Scientist: The target is the transcriptional regulator MraZ from Bacteroidales: MGICGEKSVILENISERMRFSGIISAKVDTKGRVFLPSAFRKQLPEEDMAFVIKRDVHQPCLVIYPRKVWDAEVDMLTSRLNRWNPREAMVLRQFLADAETFVLDNNGRLLLSRRLMQATDIDKEVMFLGMDDRIEIWNKNRGSKPFISDGDFGRIIEELMGRPDGNNAATDTAHISQ

The starting minibinder is: MRLPLPRSERRRLERRLAREYRGDPAGYYYELAMEYAETHPELAAAYFREYEREADEYDRRRGRRRQ

Colleague: Every structure and binding outcome here is predicted from modeled complexes, not measured.

Scientist: What does D24E/M34K do to the binder?

Colleague: Predicted binding is reduced, and the starting sequence remains the parent. Binder Asp24 originally rests against target Asn107, and Met34 against target Ala26 and Lys27. The mutant has no reliable placement. A lysine beside Lys27 may be repelled, but either mutation could be responsible.

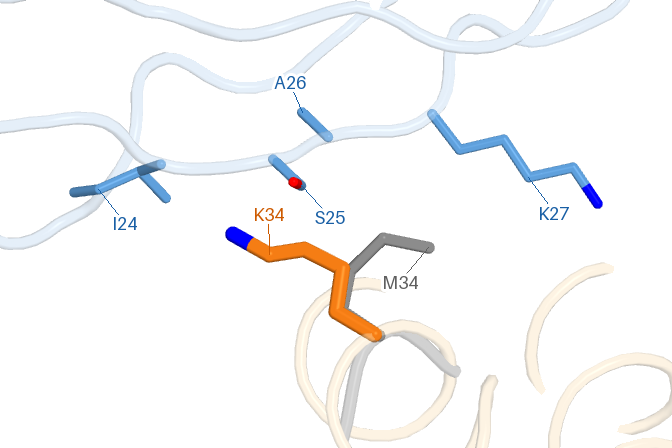
M34K overlaid on the earlier pose, with the old side chain gray, the new one orange, and target Ala26 and Lys27 blue. Each close-up shows one of several predicted models, with close polar atoms joined by dashes; the description keeps to bonds found in a majority of the models.

Scientist: And Y51F?

Colleague: It improves predicted binding and becomes the parent sequence. Tyr51 hydrogen-bonds to target Asp29. Phenylalanine gives up that bond, keeps the packing against Asp29 and Phe35, and adds Arg33, suggesting that the ring matters more than the hydroxyl. Elsewhere, binder Glu20 gains a salt bridge to target Arg41 and Tyr30 reaches target Val34, while Glu52 loses its hydrogen bond to target Thr30.

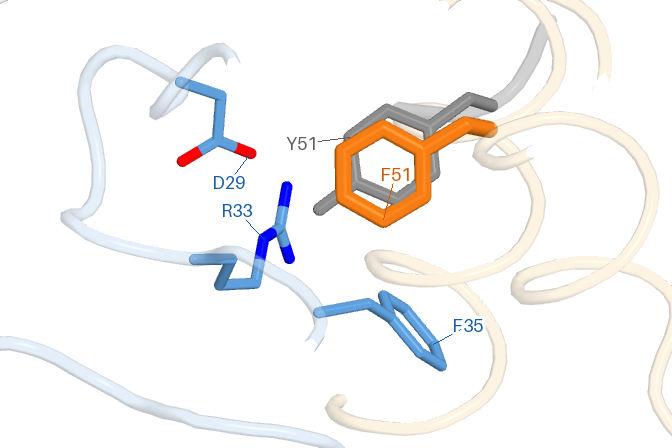
Y51F beside target Asp29, Arg33 and Phe35.

Scientist: What about Q67M?

Colleague: Predicted binding is essentially unchanged, so the parent stays. Neither side chain at the binder's tip makes lasting contact with MraZ.

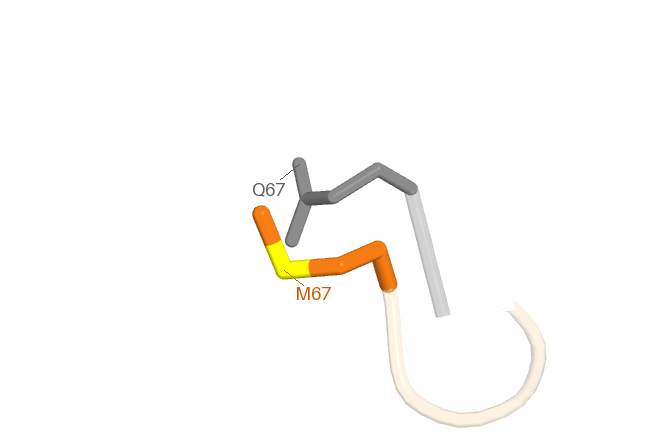
Q67M, with no target residue close enough to draw.

Scientist: How does Y30F/Y58E fare?

Colleague: Predicted binding is greatly reduced. In the parent, Tyr30 on helix 2 hydrogen-bonds to the backbone of target Lys27 and lies against Val34 and Phe35, while Tyr58 only grazes target Arg109. The mutant's position is uncertain. Phenylalanine cannot make that backbone bond, a plausible cause, though Glu58 may contribute.

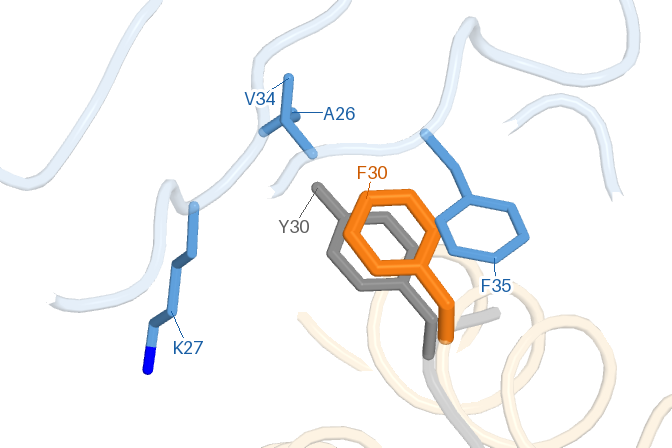
Y30F among target Ala26, Lys27, Val34 and Phe35.

Scientist: And Y21F/E31A?

Colleague: That pair reduces predicted binding. Tyr21 on helix 1 hydrogen-bonds to target Arg41 and leans on it, whereas Phe21 touches Asn107 instead. Glu31 only brushes target Ser38, and alanine makes no lasting contact. The lost hydrogen bond seems the likelier cost, but the effects aren't separated.

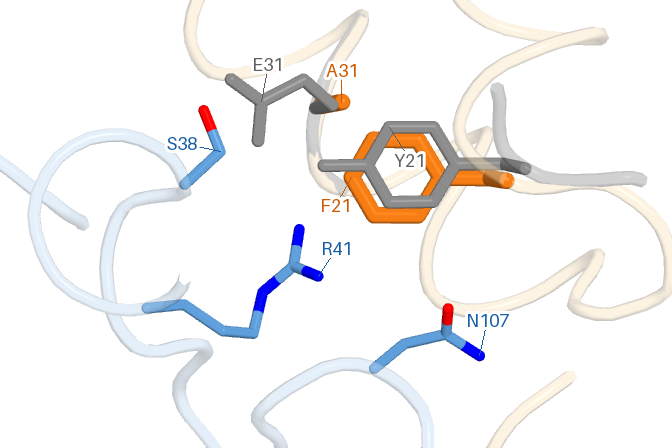
Y21F/E31A near target Ser38, Arg41 and Asn107.

Scientist: What happens with F48K/D56W?

Colleague: Predicted binding is sharply reduced, with no dependable pose. On the parent's helix 3, Phe48 lies against target Lys27 and Asp29, and Asp56 forms salt bridges with target Lys31 and Arg33. The mutations remove both an aromatic surface and a complementary charge, and either loss could matter.

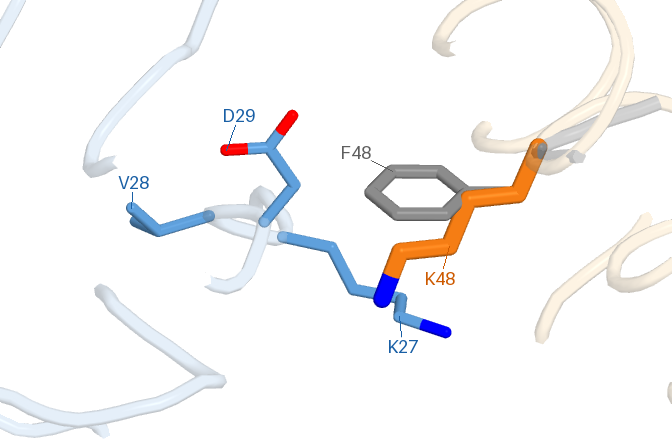
F48K overlaid on the earlier pose, near target Lys27, Val28 and Asp29.

Scientist: What about R66Q?

Colleague: It leaves predicted binding about the same and isn't kept. Near the binder's end, neither arginine nor glutamine holds a contact with the target.

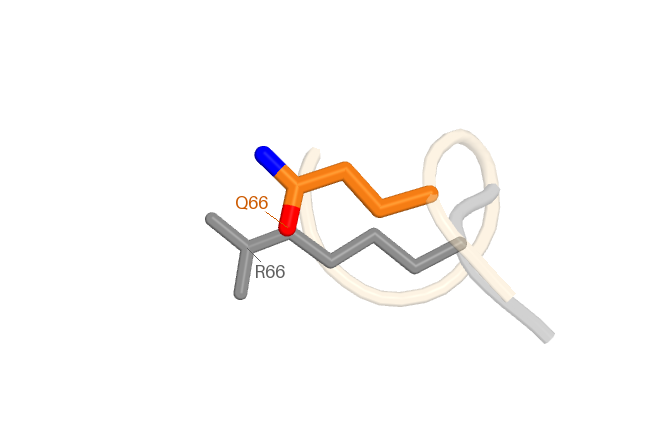
R66Q, with no target residue within drawing range.

Scientist: And E31F?

Colleague: On this parent, predicted binding is strongly reduced. Glu31 just skims target Ser38, yet the phenylalanine design finds no convincing placement. Losing so marginal a contact doesn't explain the result.

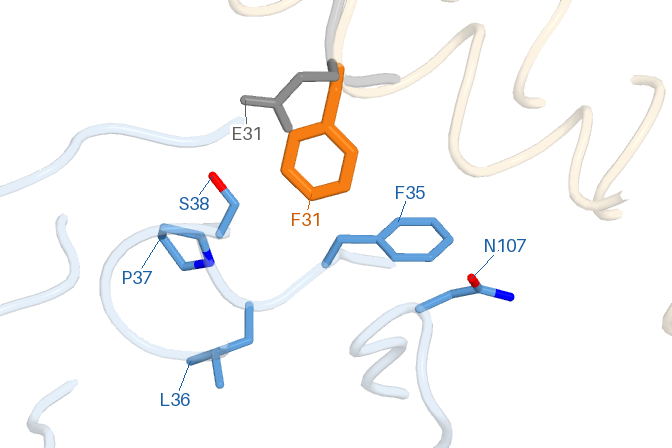
E31F near target Phe35, Pro37 and Ser38.

Scientist: What does F48W do?

Colleague: Predicted binding is improved, and this becomes the parent sequence. Tryptophan keeps phenylalanine's contacts with target Lys27 and Asp29 and adds Val28, so the larger ring probably covers this stretch more fully. Binder Tyr21 also picks up target Asn107.

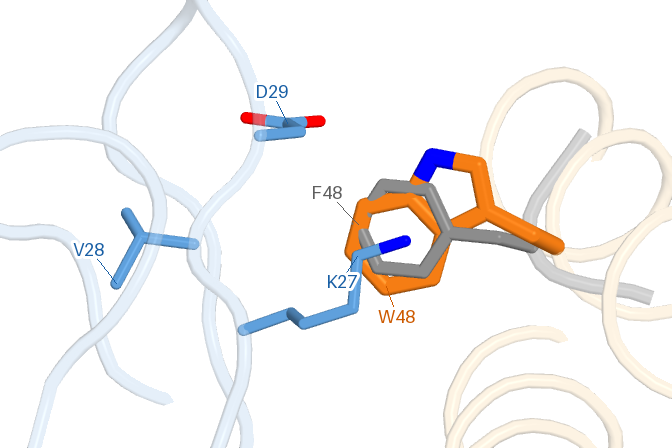
F48W beside target Lys27, Val28 and Asp29.

Scientist: How about D56Y?

Colleague: It greatly reduces predicted binding, leaving the pose unresolved. Neutral, bulky tyrosine cannot replace aspartate's salt bridges to target Lys31 and Arg33, which suggests that they help anchor the binder.

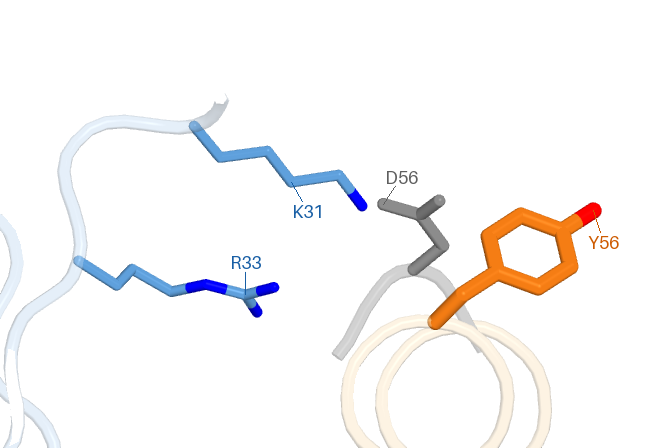
D56Y near target Lys31 and Arg33.

Scientist: And Q67M on the current parent?

Colleague: Again, predicted binding is effectively unchanged. Neither residue engages the target, and Gln67 stays.

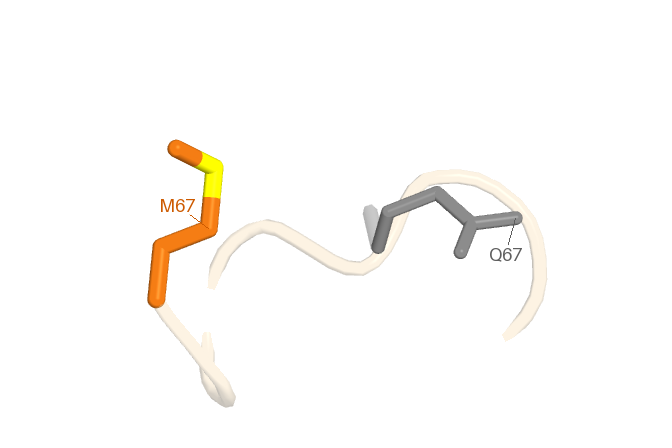
Q67M with the old binder overlaid on the new pose and no target residue close enough to draw.

Scientist: What about D56E?

Colleague: Predicted binding is heavily reduced, and no trustworthy pose emerges. Glutamate keeps the charge but is one methylene longer. Taken with the tyrosine result, this suggests that pairing with target Lys31 and Arg33 needs both aspartate's charge and its short reach.

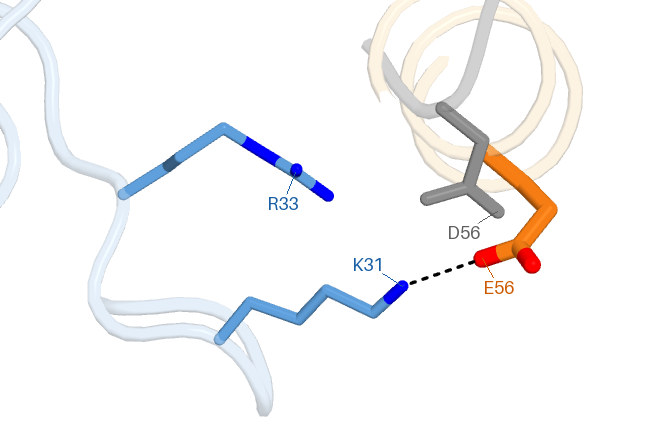
D56E near target Lys31 and Arg33.

Scientist: How does E31F/R66Q do?

Colleague: Predicted binding is improved, and both mutations enter the parent sequence. Where Glu31 grazes target Ser38, Phe31 sits against Phe35 and Pro37, nonpolar partners that suit a ring. Gln66 makes no lasting contact. Binder Glu20 adds a salt bridge to target Lys42, and Asp24 settles against target Asn107.

Scientist: How does that square with E31F alone?

Colleague: That design has Phe48 and Arg66, while this one has Trp48 and Gln66. The effect seems to depend on background, but the contacts don't show why, and neither mutation can take sole credit.

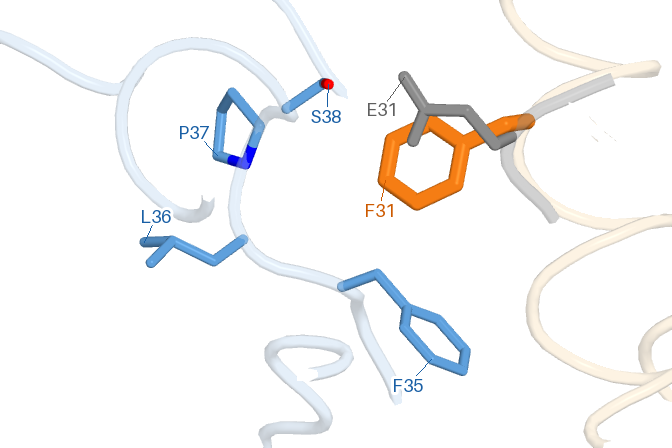
E31F beside target Phe35, Pro37 and Ser38.

Scientist: And Y58L?

Colleague: Predicted binding is reduced. In this parent, Tyr58 rests against target Arg109, and an aromatic ring suits arginine's flat, charged end. Leucine loses that contact, and binder Phe31 also slips off target Pro37.

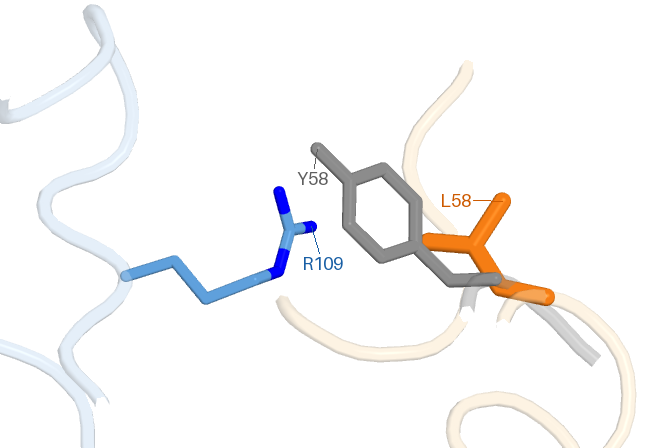
Y58L near target Arg109.

Scientist: What does A55L do?

Colleague: It reduces predicted binding severely. Ala55 nestles against target Arg33 and hydrogen-bonds to it through the binder's backbone. The leucine design has no reliable placement, probably because its bulk prevents that close approach.

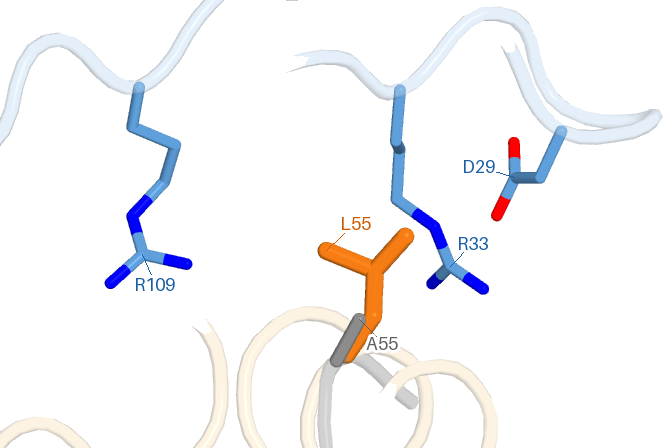
A55L overlaid on the earlier pose, near target Asp29, Arg33 and Arg109.

Scientist: What about E20W/D24Y?

Colleague: Predicted binding is greatly reduced. Binder Glu20 forms salt bridges with target Arg41 and Lys42, while Asp24, though near target Asp105, bridges to Arg109 and hydrogen-bonds to Asn107. Trp20 instead lies against target Arg41, Asn107 and Gly108, and Tyr24 touches Phe35 and Asn107 and hydrogen-bonds to Arg109.

Binder Asp59 gains a bridge to Arg109, but Phe31 loses Pro37 and Ala55 loses its backbone bond. The new packing apparently cannot make up for these losses, though the two mutations aren't separated.

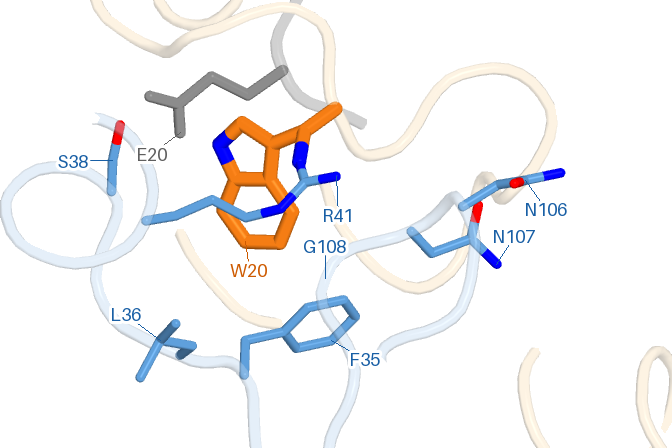
E20W near target Arg41, Asn107 and Gly108, with the old binder overlaid on the new pose.

Scientist: And M34K by itself?

Colleague: Predicted binding is drastically reduced, with no settled pose. Methionine offers a nonpolar surface to target Ala26 and Lys27. Lysine probably brings an unwelcome positive charge there, which also fits the earlier D24E/M34K result.

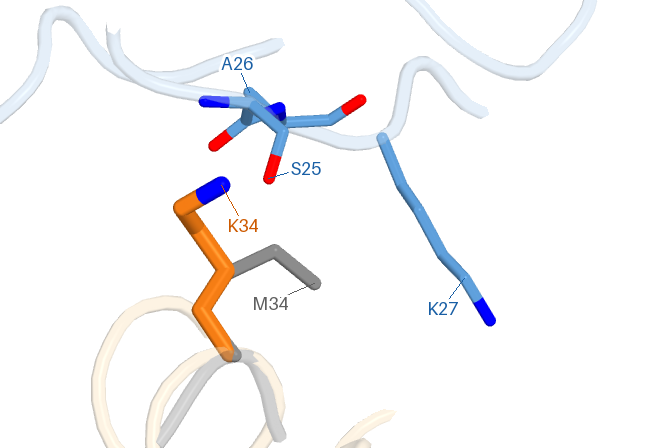
M34K overlaid on the earlier pose, near target Ser25, Ala26 and Lys27.

Scientist: How does F31W/Y58Q fare?

Colleague: It reduces predicted binding, so the parent stays. Trp31 keeps the contacts with target Phe35 and Pro37, and Gln58 trades tyrosine's packing on Arg109 for a hydrogen bond. Binder Asp59 gains a bridge to Arg109, but binder Arg62 comes near that like charge. Glu20 loses its bridge to target Arg41, and Asp24 its bridge to Arg109. Losing the ring at 58 may hurt, as with leucine, but Trp31 could share the blame.

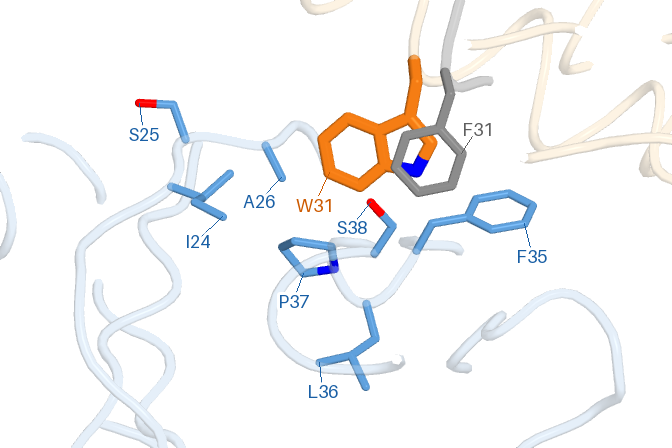
F31W near target Phe35, Pro37 and Ser38.

Scientist: Which design is best overall?

Colleague: The one carrying E31F/F48W/Y51F/R66Q, with a confidently modeled interface and predicted binding greatly improved over the start: MRLPLPRSERRRLERRLAREYRGDPAGYYYFLAMEYAETHPELAAAYWREFEREADEYDRRRGRRQQ

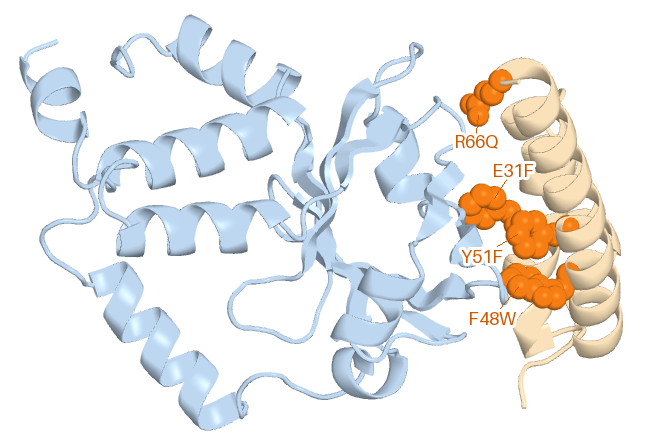
The final complex, with the target pale blue, the binder pale orange and the mutated side chains as orange spheres.

Scientist: So what does MraZ want from a binder?

Colleague: The predictions favor a nonpolar, largely aromatic center. That means Trp48 over target Lys27 to Asp29, Phe51 against target Asp29 and Phe35, and Met34 against target Ala26 and Lys27. Phe31 covers target Phe35 and Pro37, but is favored only in the design with Trp48 and Gln66.

Around that center, they favor acids facing the target's basic residues: above all Asp56 for Lys31 and Arg33, and probably Glu20 for Arg41 and Lys42 and Asp24 for Arg109. Small Ala55 fits against target Arg33, and Tyr58 against Arg109. The hydroxyls of Tyr21 and Tyr30 look worth keeping, though that evidence comes from paired mutations.

The predictions argue against lysine at 34, bulk at 55, a longer or neutral side chain at 56, and swapping both helix 1 and loop acids, Glu20 and Asp24, for aromatics. Single mutations at 66 and 67 make little predicted difference.